Some target surfaces offer a binder one dominant feature to grip. This one offers a mixture: acidic and basic side chains sit close together, with a small greasy patch between them and an exposed strand edge running through the middle. A binder has to pair with that edge, cover the greasy patch, and place its own charges so that each meets an opposite charge and not a matching one.

The target is the CinA C-terminal domain-containing protein from bacteria, and the binder is a 92-residue minibinder. Every structure and every binding outcome described here is a model's output; nothing was measured.

Target sequence: MSLAEKAYAAFLNAGKTLATAESCTGGLLSSALTKLPGVSDIYLGGVVAYSNLAKERLLGVSPDTIKEKGAVSEEVAAQLATGVREKLSADVGVGITGIAGPSGGTDEKPVGLVYAGFTDGKQHIVREYRFEGTREEIRQATVDAVLTELAQLAKG

Starting binder sequence: RRESRAKMTIYESDGEYYVAFDISEYDPDTDEERPIGKLTFRFEDKEEQDLFLEFLDEQLSDEGGFSLDSLSFDDLEELASRYKEYYDELQQ

Predicted structure:
């Protein structure tokens, strides 16, 4: 089974719904899920919040948080997850923000740094990933890692 | 043999409360420690953060079976699952 099939099966078995917020992955996570026939049973949809303004306007991310911590931060990932979960009335929300490259990194926040926030409204978790590779490889690695985590969270 | 190690950090940011675990791997053959990743729990208020910390004290005891000196990501996922059950039971 693919990672997307495993996540779908876990959510279906748990009777839970999912909403996704993507930045650096640009819709690749949503695409991986929507390739699956029947995924609408658990997948409500997603938002591609690519700009800071989109994060603020569409998902309620705090402008002050973006200013103080940057758009690529644990805090913004958590707010993306909470925001999309609330906007779509899902059981689980996931929010992704990161630096896919090849430019845009710094010594402190290098290319390949990705945060993914996960929430079911009671528990709130942020994973920090540090991927290597090309822009395409980093984006795909992010999708794979997030699908893996979603399958685990749906079971628990 | 490589060893997992965790560093726990407790902090507040923008009116929210966090407990973060930085996971590293120690290689005794090279005497090097490399970061593997981080998992952070976020709480909306101090009381929930304190409840999680009390839960962790129990889990990190001899009877709980977890230790920061050997904590892995798999252990953190198990702790997250256990805390969710613990929290749900308190809501009943």
């Amino acid at each position: 089974m693919s990672l997307a099939e495993k996540a779908y099966a876990a959510f279906l078995n748990a009777g839970k719904t999912l909403a996704t917020a993507e930045s650096c992955t640009g819709g690749l996570l949503s695409s991986a899920l929507t390739k699956l026939p029947g995924v609408s049973d658990i997948y409500l949809g997603g938002v591609v919040a690519y700009s800071n303004l989109a994060k603020e306007r569409l998902l309620g991310v705090s402008p002050d948080t973006i200013k103080e911590k940057g758009a690529v931060s644990e805090e913004v990932a958590a707010q993306l997850a909470t925001g999309v979960r609330e906007k779509l009335s899902a059981d689980v929300g996931v929010g992704i923000t990161g630096i896919a490259g090849p430019s845009g990194g710094t010594d402190e926040k290098p290319v390949g740094l990705v945060y993914a926030g996960f929430t079911d409204g009671k528990q709130h978790i942020v994973r920090e990933y540090r991927f290597e590779g090309t822009r395409e490889e980093i984006r795909q690695a992010t999708v794979d890692a997030v699908l893996t985590e979603l399958a685990q969270l749906a079971k628990g | 043999r490589r060893e997992s190690r965790a560093k726990m950090t407790i902090y507040e940011s923008d009116g929210e409360y966090y407990v973060a675990f930085d996971i590293s791997e120690y290689d005794p053959d090279t005497d090097e420690e490399r970061p593997i990743g981080k998992l952070t729990f976020r709480f909306e208020d101090k009381e929930e953060q304190d409840l999680f910390l009390e839960f962790l004290d129990e889990q990190l005891s001899d009877e709980g079976g977890f230790s920061l000196d050997s904590l892995s990501f798999d252990d953190l996922e198990e702790l997250a699952s256990r805390y969710k059950e613990y929290y749900d039971e308190l809501q009943q």

In the starting design, the binder's strand 3 lies along the target strand containing H124 to R130. Backbone hydrogen bonds link binder residues K38, T40 and R42 to target residues E128, V126 and H124. The binder's helix 2 covers the neighboring ground, from R127 and E149 to the loop residues D120 and K122. This design is the first template.

The opening candidate carries I36T/E48R/D88K, and it is predicted to be strongly damaging. The template stays. In the template, D88 on helix 2 forms a salt bridge with the target's K122, while I36 and E48 have no steady target contact. The model finds no placement it trusts for the variant, so there are no new contacts to read. D88K would put a positive charge near a positive K122, a likely problem, but the three edits can't be separated.

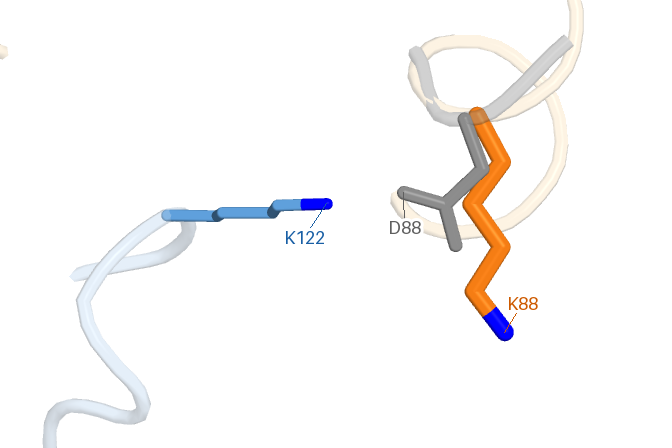
The D88K edit beside target residue K122, with the old side chain in gray, the new one in orange and the target in blue. Each close-up shows one of several predicted models, with close polar atoms joined by dashes; a bond that most other predictions lack is treated as absent in the text.

Next comes K38R/R42I, both on strand 3. This candidate is expected to be a stronger binder and becomes the new template. R38 does what K38 did, keeping the salt bridge with the target's E74 and the contact with E128. I42 keeps the backbone bond to H124 but gives up the arginine side chain's hydrogen bonds to T82 and H124. The contacts show a loss and no clear gain, so they don't explain the improvement.

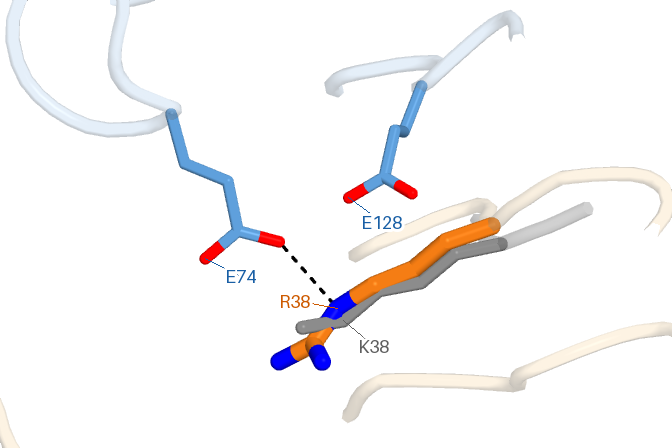
The K38R edit beside target residues E74 and E128.

On that template, the candidate L39Y/I42E/E77R is predicted to be tolerated, binding about as well as before, so the template doesn't change. The binder settles into a different pose. Y39 trades L39's contact with R127 for a hydrogen bond to Q123, and still touches I125. E42 now pairs with K122 and hydrogen-bonds to H124. On helix 2, E77 had a salt bridge with R127 and sat near the like-charged E149; R77 reverses both relationships. That swap may be why the charge flip costs little.

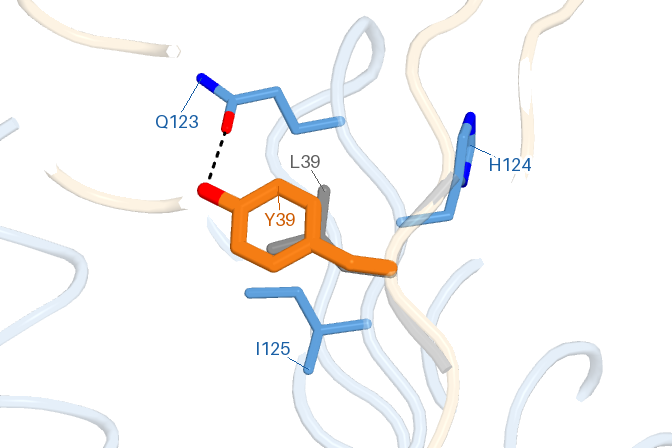
The L39Y edit with target residues Q123, H124 and I125, the old binder laid onto the new pose.

The candidate I42V/E77Y/A80S is predicted to bind far worse, and the template is kept. The model offers no trustworthy pose. What is at stake is known from the template: I42's backbone bond to H124, E77's salt bridge with R127, and a hydrogen bond from A80's backbone to Q123. Tyrosine can't replace E77's full charge, which may contribute, but nothing here isolates it.

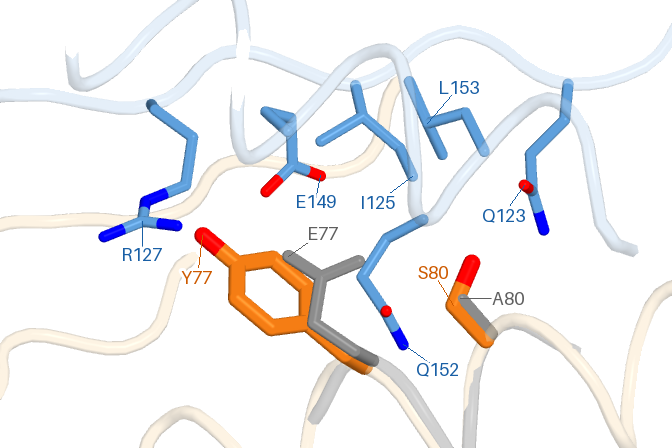
The E77Y and A80S edits near target residues Q123, I125, R127, E149, Q152 and L153, the variant laid onto the earlier pose.

With Y11E/F73N/A80F, the prediction is again strongly damaging, and the template holds. Y11, on strand 1, loses its hydrogen bond to the target's E74; a glutamate there would bring negative charge toward negative charge. F73, on helix 2, lies against R127, and the smaller N73 makes only slight contact. F80 gains contacts with I125 and L153, but the backbone bond to Q123 disappears. The greasy contacts gained evidently don't make up for the combined losses.

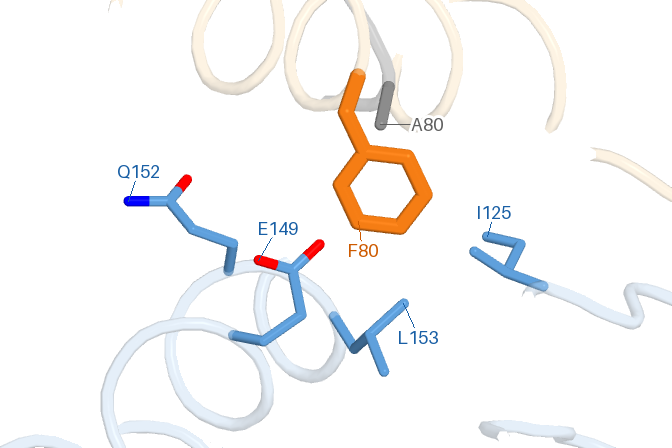
The A80F edit with target residues I125, E149, Q152 and L153, the old binder laid onto the new pose.

The candidate L39H/F73V is expected to be a much weaker binder, so the template remains. H39 touches the same target residues as L39, I125 and R127. V73 is smaller than phenylalanine and has no aromatic ring, and it only grazes R127. The salt bridge between D88 and K122 is also lost. The reduced contact at position 73 is a plausible cause, though the histidine may share the blame.

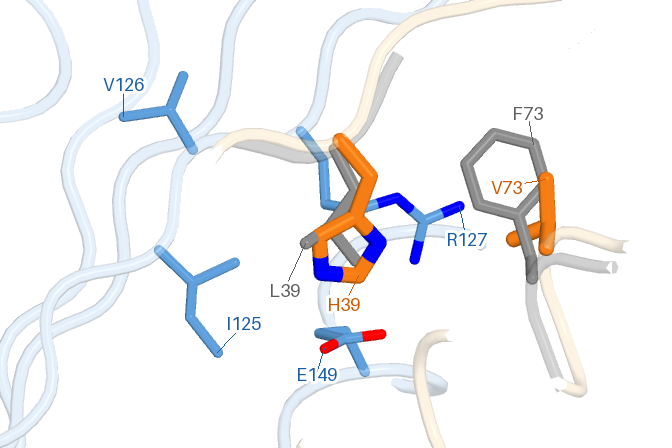
The L39H and F73V edits beside target residues I125, V126, R127 and E149.

Now L39Y/S81V/K84S, which is predicted to be advantageous and becomes the new template. Y39 keeps the contacts with I125 and R127 and adds E149, including a hydrogen bond. V81, on helix 2, lies against K155 and G156, where S81 made only slight contact. S84 gives up K84's salt bridge with D120, but it hydrogen-bonds to K122 and to the backbone of G156. It also removes a positive charge that sat close to the binder's own K16. The added contacts at 39 and 81 probably help, but the three edits arrive together and none can claim the gain.

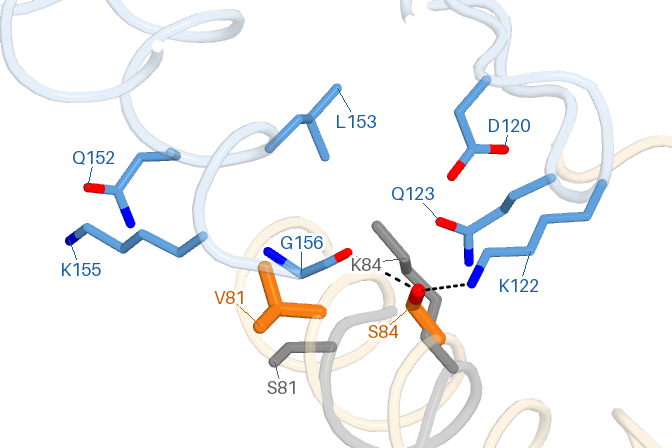
The S81V and K84S edits beside target residues D120, K122, Q123, Q152, L153, K155 and G156.

The candidate R2L/I42S/S84P is predicted to be strongly damaging, leaving the template in place. R2 has no steady target contact. S84 does, and proline has no side-chain group that could replace its hydrogen bonds to K122 and G156. That loss may matter, but the model reaches no reliable pose, and I42S remains a possible culprit.

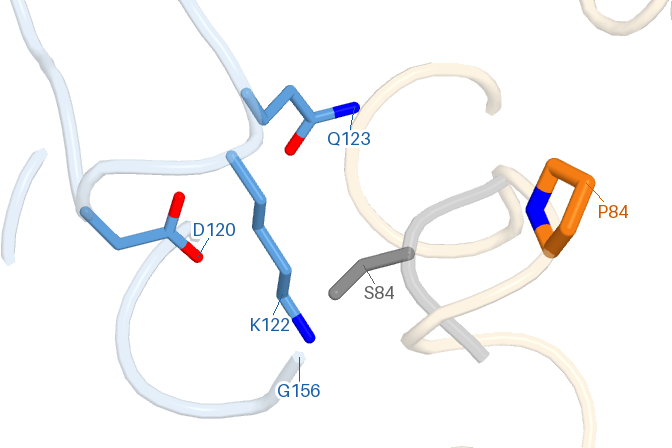
The S84P edit near target residues D120, K122, Q123 and G156, the variant laid onto the earlier pose.

With I36S/F73K/E77K, predicted binding is far worse, and the template stands. No dependable pose emerges. In the template, I36 makes slight contact with E128 and R130, F73 lies against R127, and E77 bridges to R127. Two new lysines near R127 would crowd positive charge together, which probably hurts.

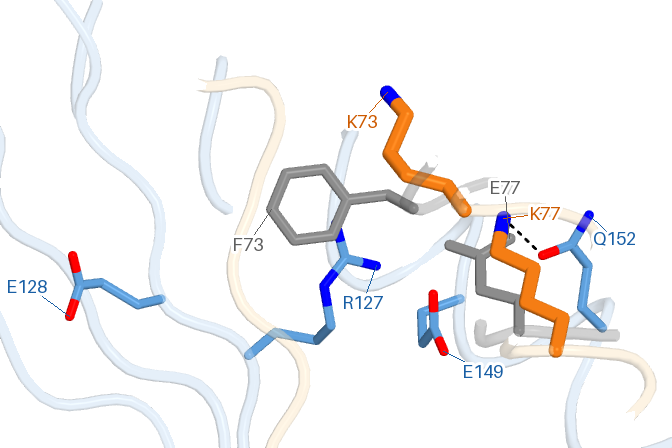
The F73K and E77K edits beside target residues R127, E128, E149 and Q152.

The candidate I36M/E77K is predicted to be tolerated, about level with the template, which carries on. M36 makes the same slight contacts as I36. K77 loses the salt bridge with R127 and now sits near a like charge, but it touches E149 and Q152. E77K therefore isn't ruinous in itself, which shifts suspicion for the previous candidate toward F73K or I36S.

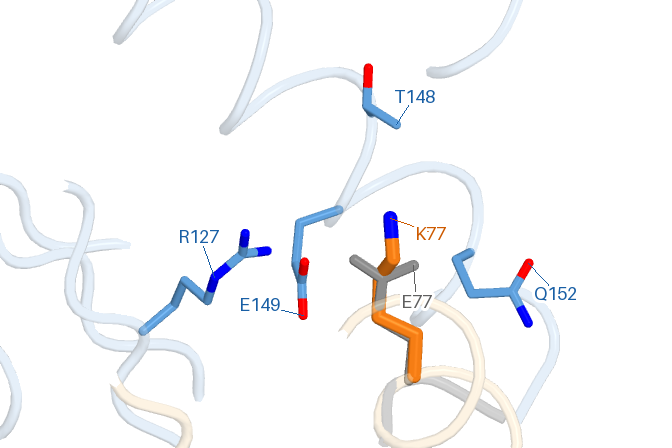
The E77K edit beside target residues R127, T148, E149 and Q152.

The candidate R38N/T40L/E44T is expected to be a far weaker binder, and the template is retained. N38 has no charge, so the salt bridge with E74 becomes a hydrogen bond. L40 can't make T40's hydrogen bond to E74. The pose shifts too: backbone pairing moves along the target strand, and Y39 loses its contact with R127 and its bond to E149. Weaker engagement of E74 is a reasonable suspect.

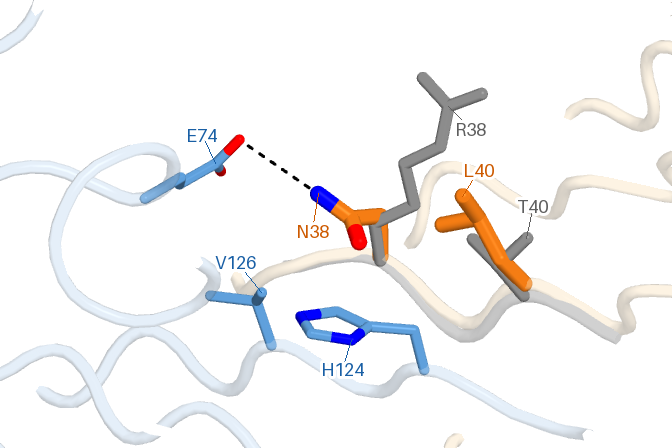
The R38N and T40L edits with target residues E74, H124 and V126, the old binder laid onto the new pose.

For I36T/Y83F, predicted binding is about unchanged, so the template stays. T36 makes the same slight contacts with E128 and R130, and F83 brushes Q123 just as Y83 did. Neither position seems to carry much of the interface, which fits the flat result.

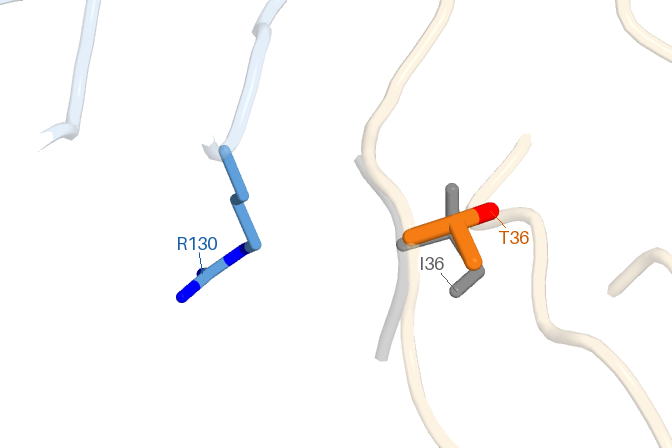
The I36T edit beside target residue R130.

The candidate R38F/F41T/E77M is predicted to be severely damaging, and the template is unchanged. The edits remove the charges that meet E74 and R127, and replace F41, which covers I125, with a smaller, more polar residue. Any of these could hurt. With no confident placement, the model can't say which does.

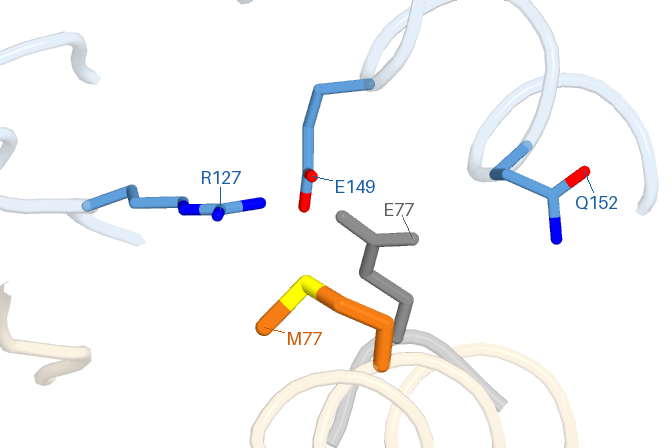
The E77M edit near target residues R127, E149 and Q152, the variant laid onto the earlier pose.

With P35D/E77Y, the candidate is predicted to bind far worse, and the template survives. D35 keeps P35's slight contact with R130. Y77 hydrogen-bonds to both R127 and E149 and touches Q152, but V81 loses K155 and S84 loses its contact with G156. These changes look too modest to explain so large a drop.

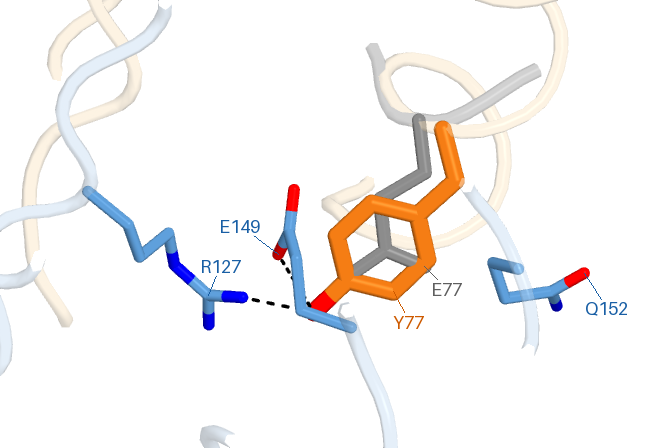
The E77Y edit beside target residues R127, E149 and Q152.

The candidate E44D/E77R is predicted to be tolerated, roughly equal to the template, which is kept. D44 retains E44's slight contact with H124. R77 exchanges the salt bridge with R127 for one with E149 and also touches Q152. As before, one attraction replaces another.

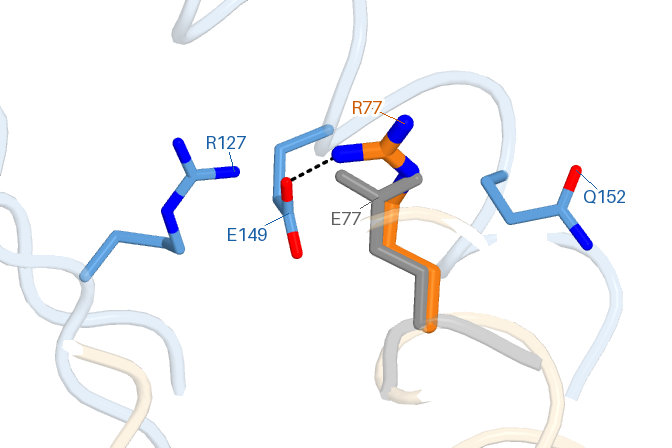
The E77R edit beside target residues R127, E149 and Q152.

The best design overall is therefore the starting binder with K38R/R42I and L39Y/S81V/K84S. It is predicted to bind far better than the start.

Final binder sequence: RRESRAKMTIYESDGEYYVAFDISEYDPDTDEERPIGRYTFIFEDKEEQDLFLEFLDEQLSDEGGFSLDSLSFDDLEELAVRYSEYYDELQQ

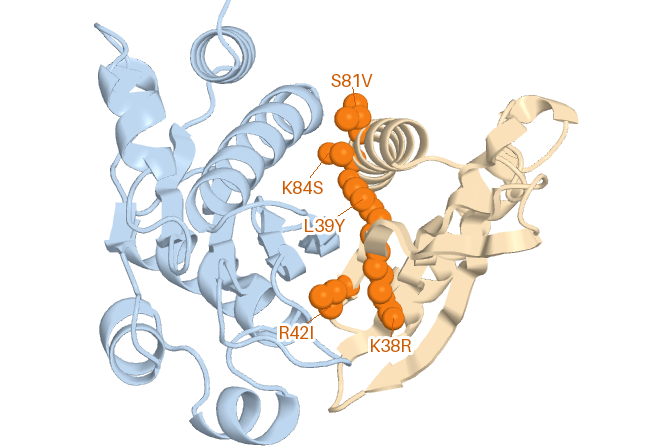
The whole final complex, with the target in pale blue, the binder in pale orange and the changed side chains as orange spheres.

What does this target want from a binder? The predictions favor a strand paired along H124 to E128, with a positive side chain at position 38 to meet E74. Lysine and arginine both serve there, while asparagine and phenylalanine appear only in failing combinations. Threonine at 40, also bonded to E74, and phenylalanine at 41, over I125, are best kept. At 39, tyrosine is the favored choice, covering I125 and able to reach R127 and E149.

On the helix, keep phenylalanine at 73 against R127: asparagine, valine and lysine all coincide with large predicted losses, though never alone. Position 77 lies between R127 and E149 and accepts either charge, while tyrosine and methionine there appear only in failures. Keep alanine at 80, a small nonpolar residue at 81 and serine at 84, and avoid proline at 84. An acid at 88 suits K122. Position 36 makes little contact and seems forgiving, at least toward methionine and threonine. Because most edits came in groups, these are leanings, not rules.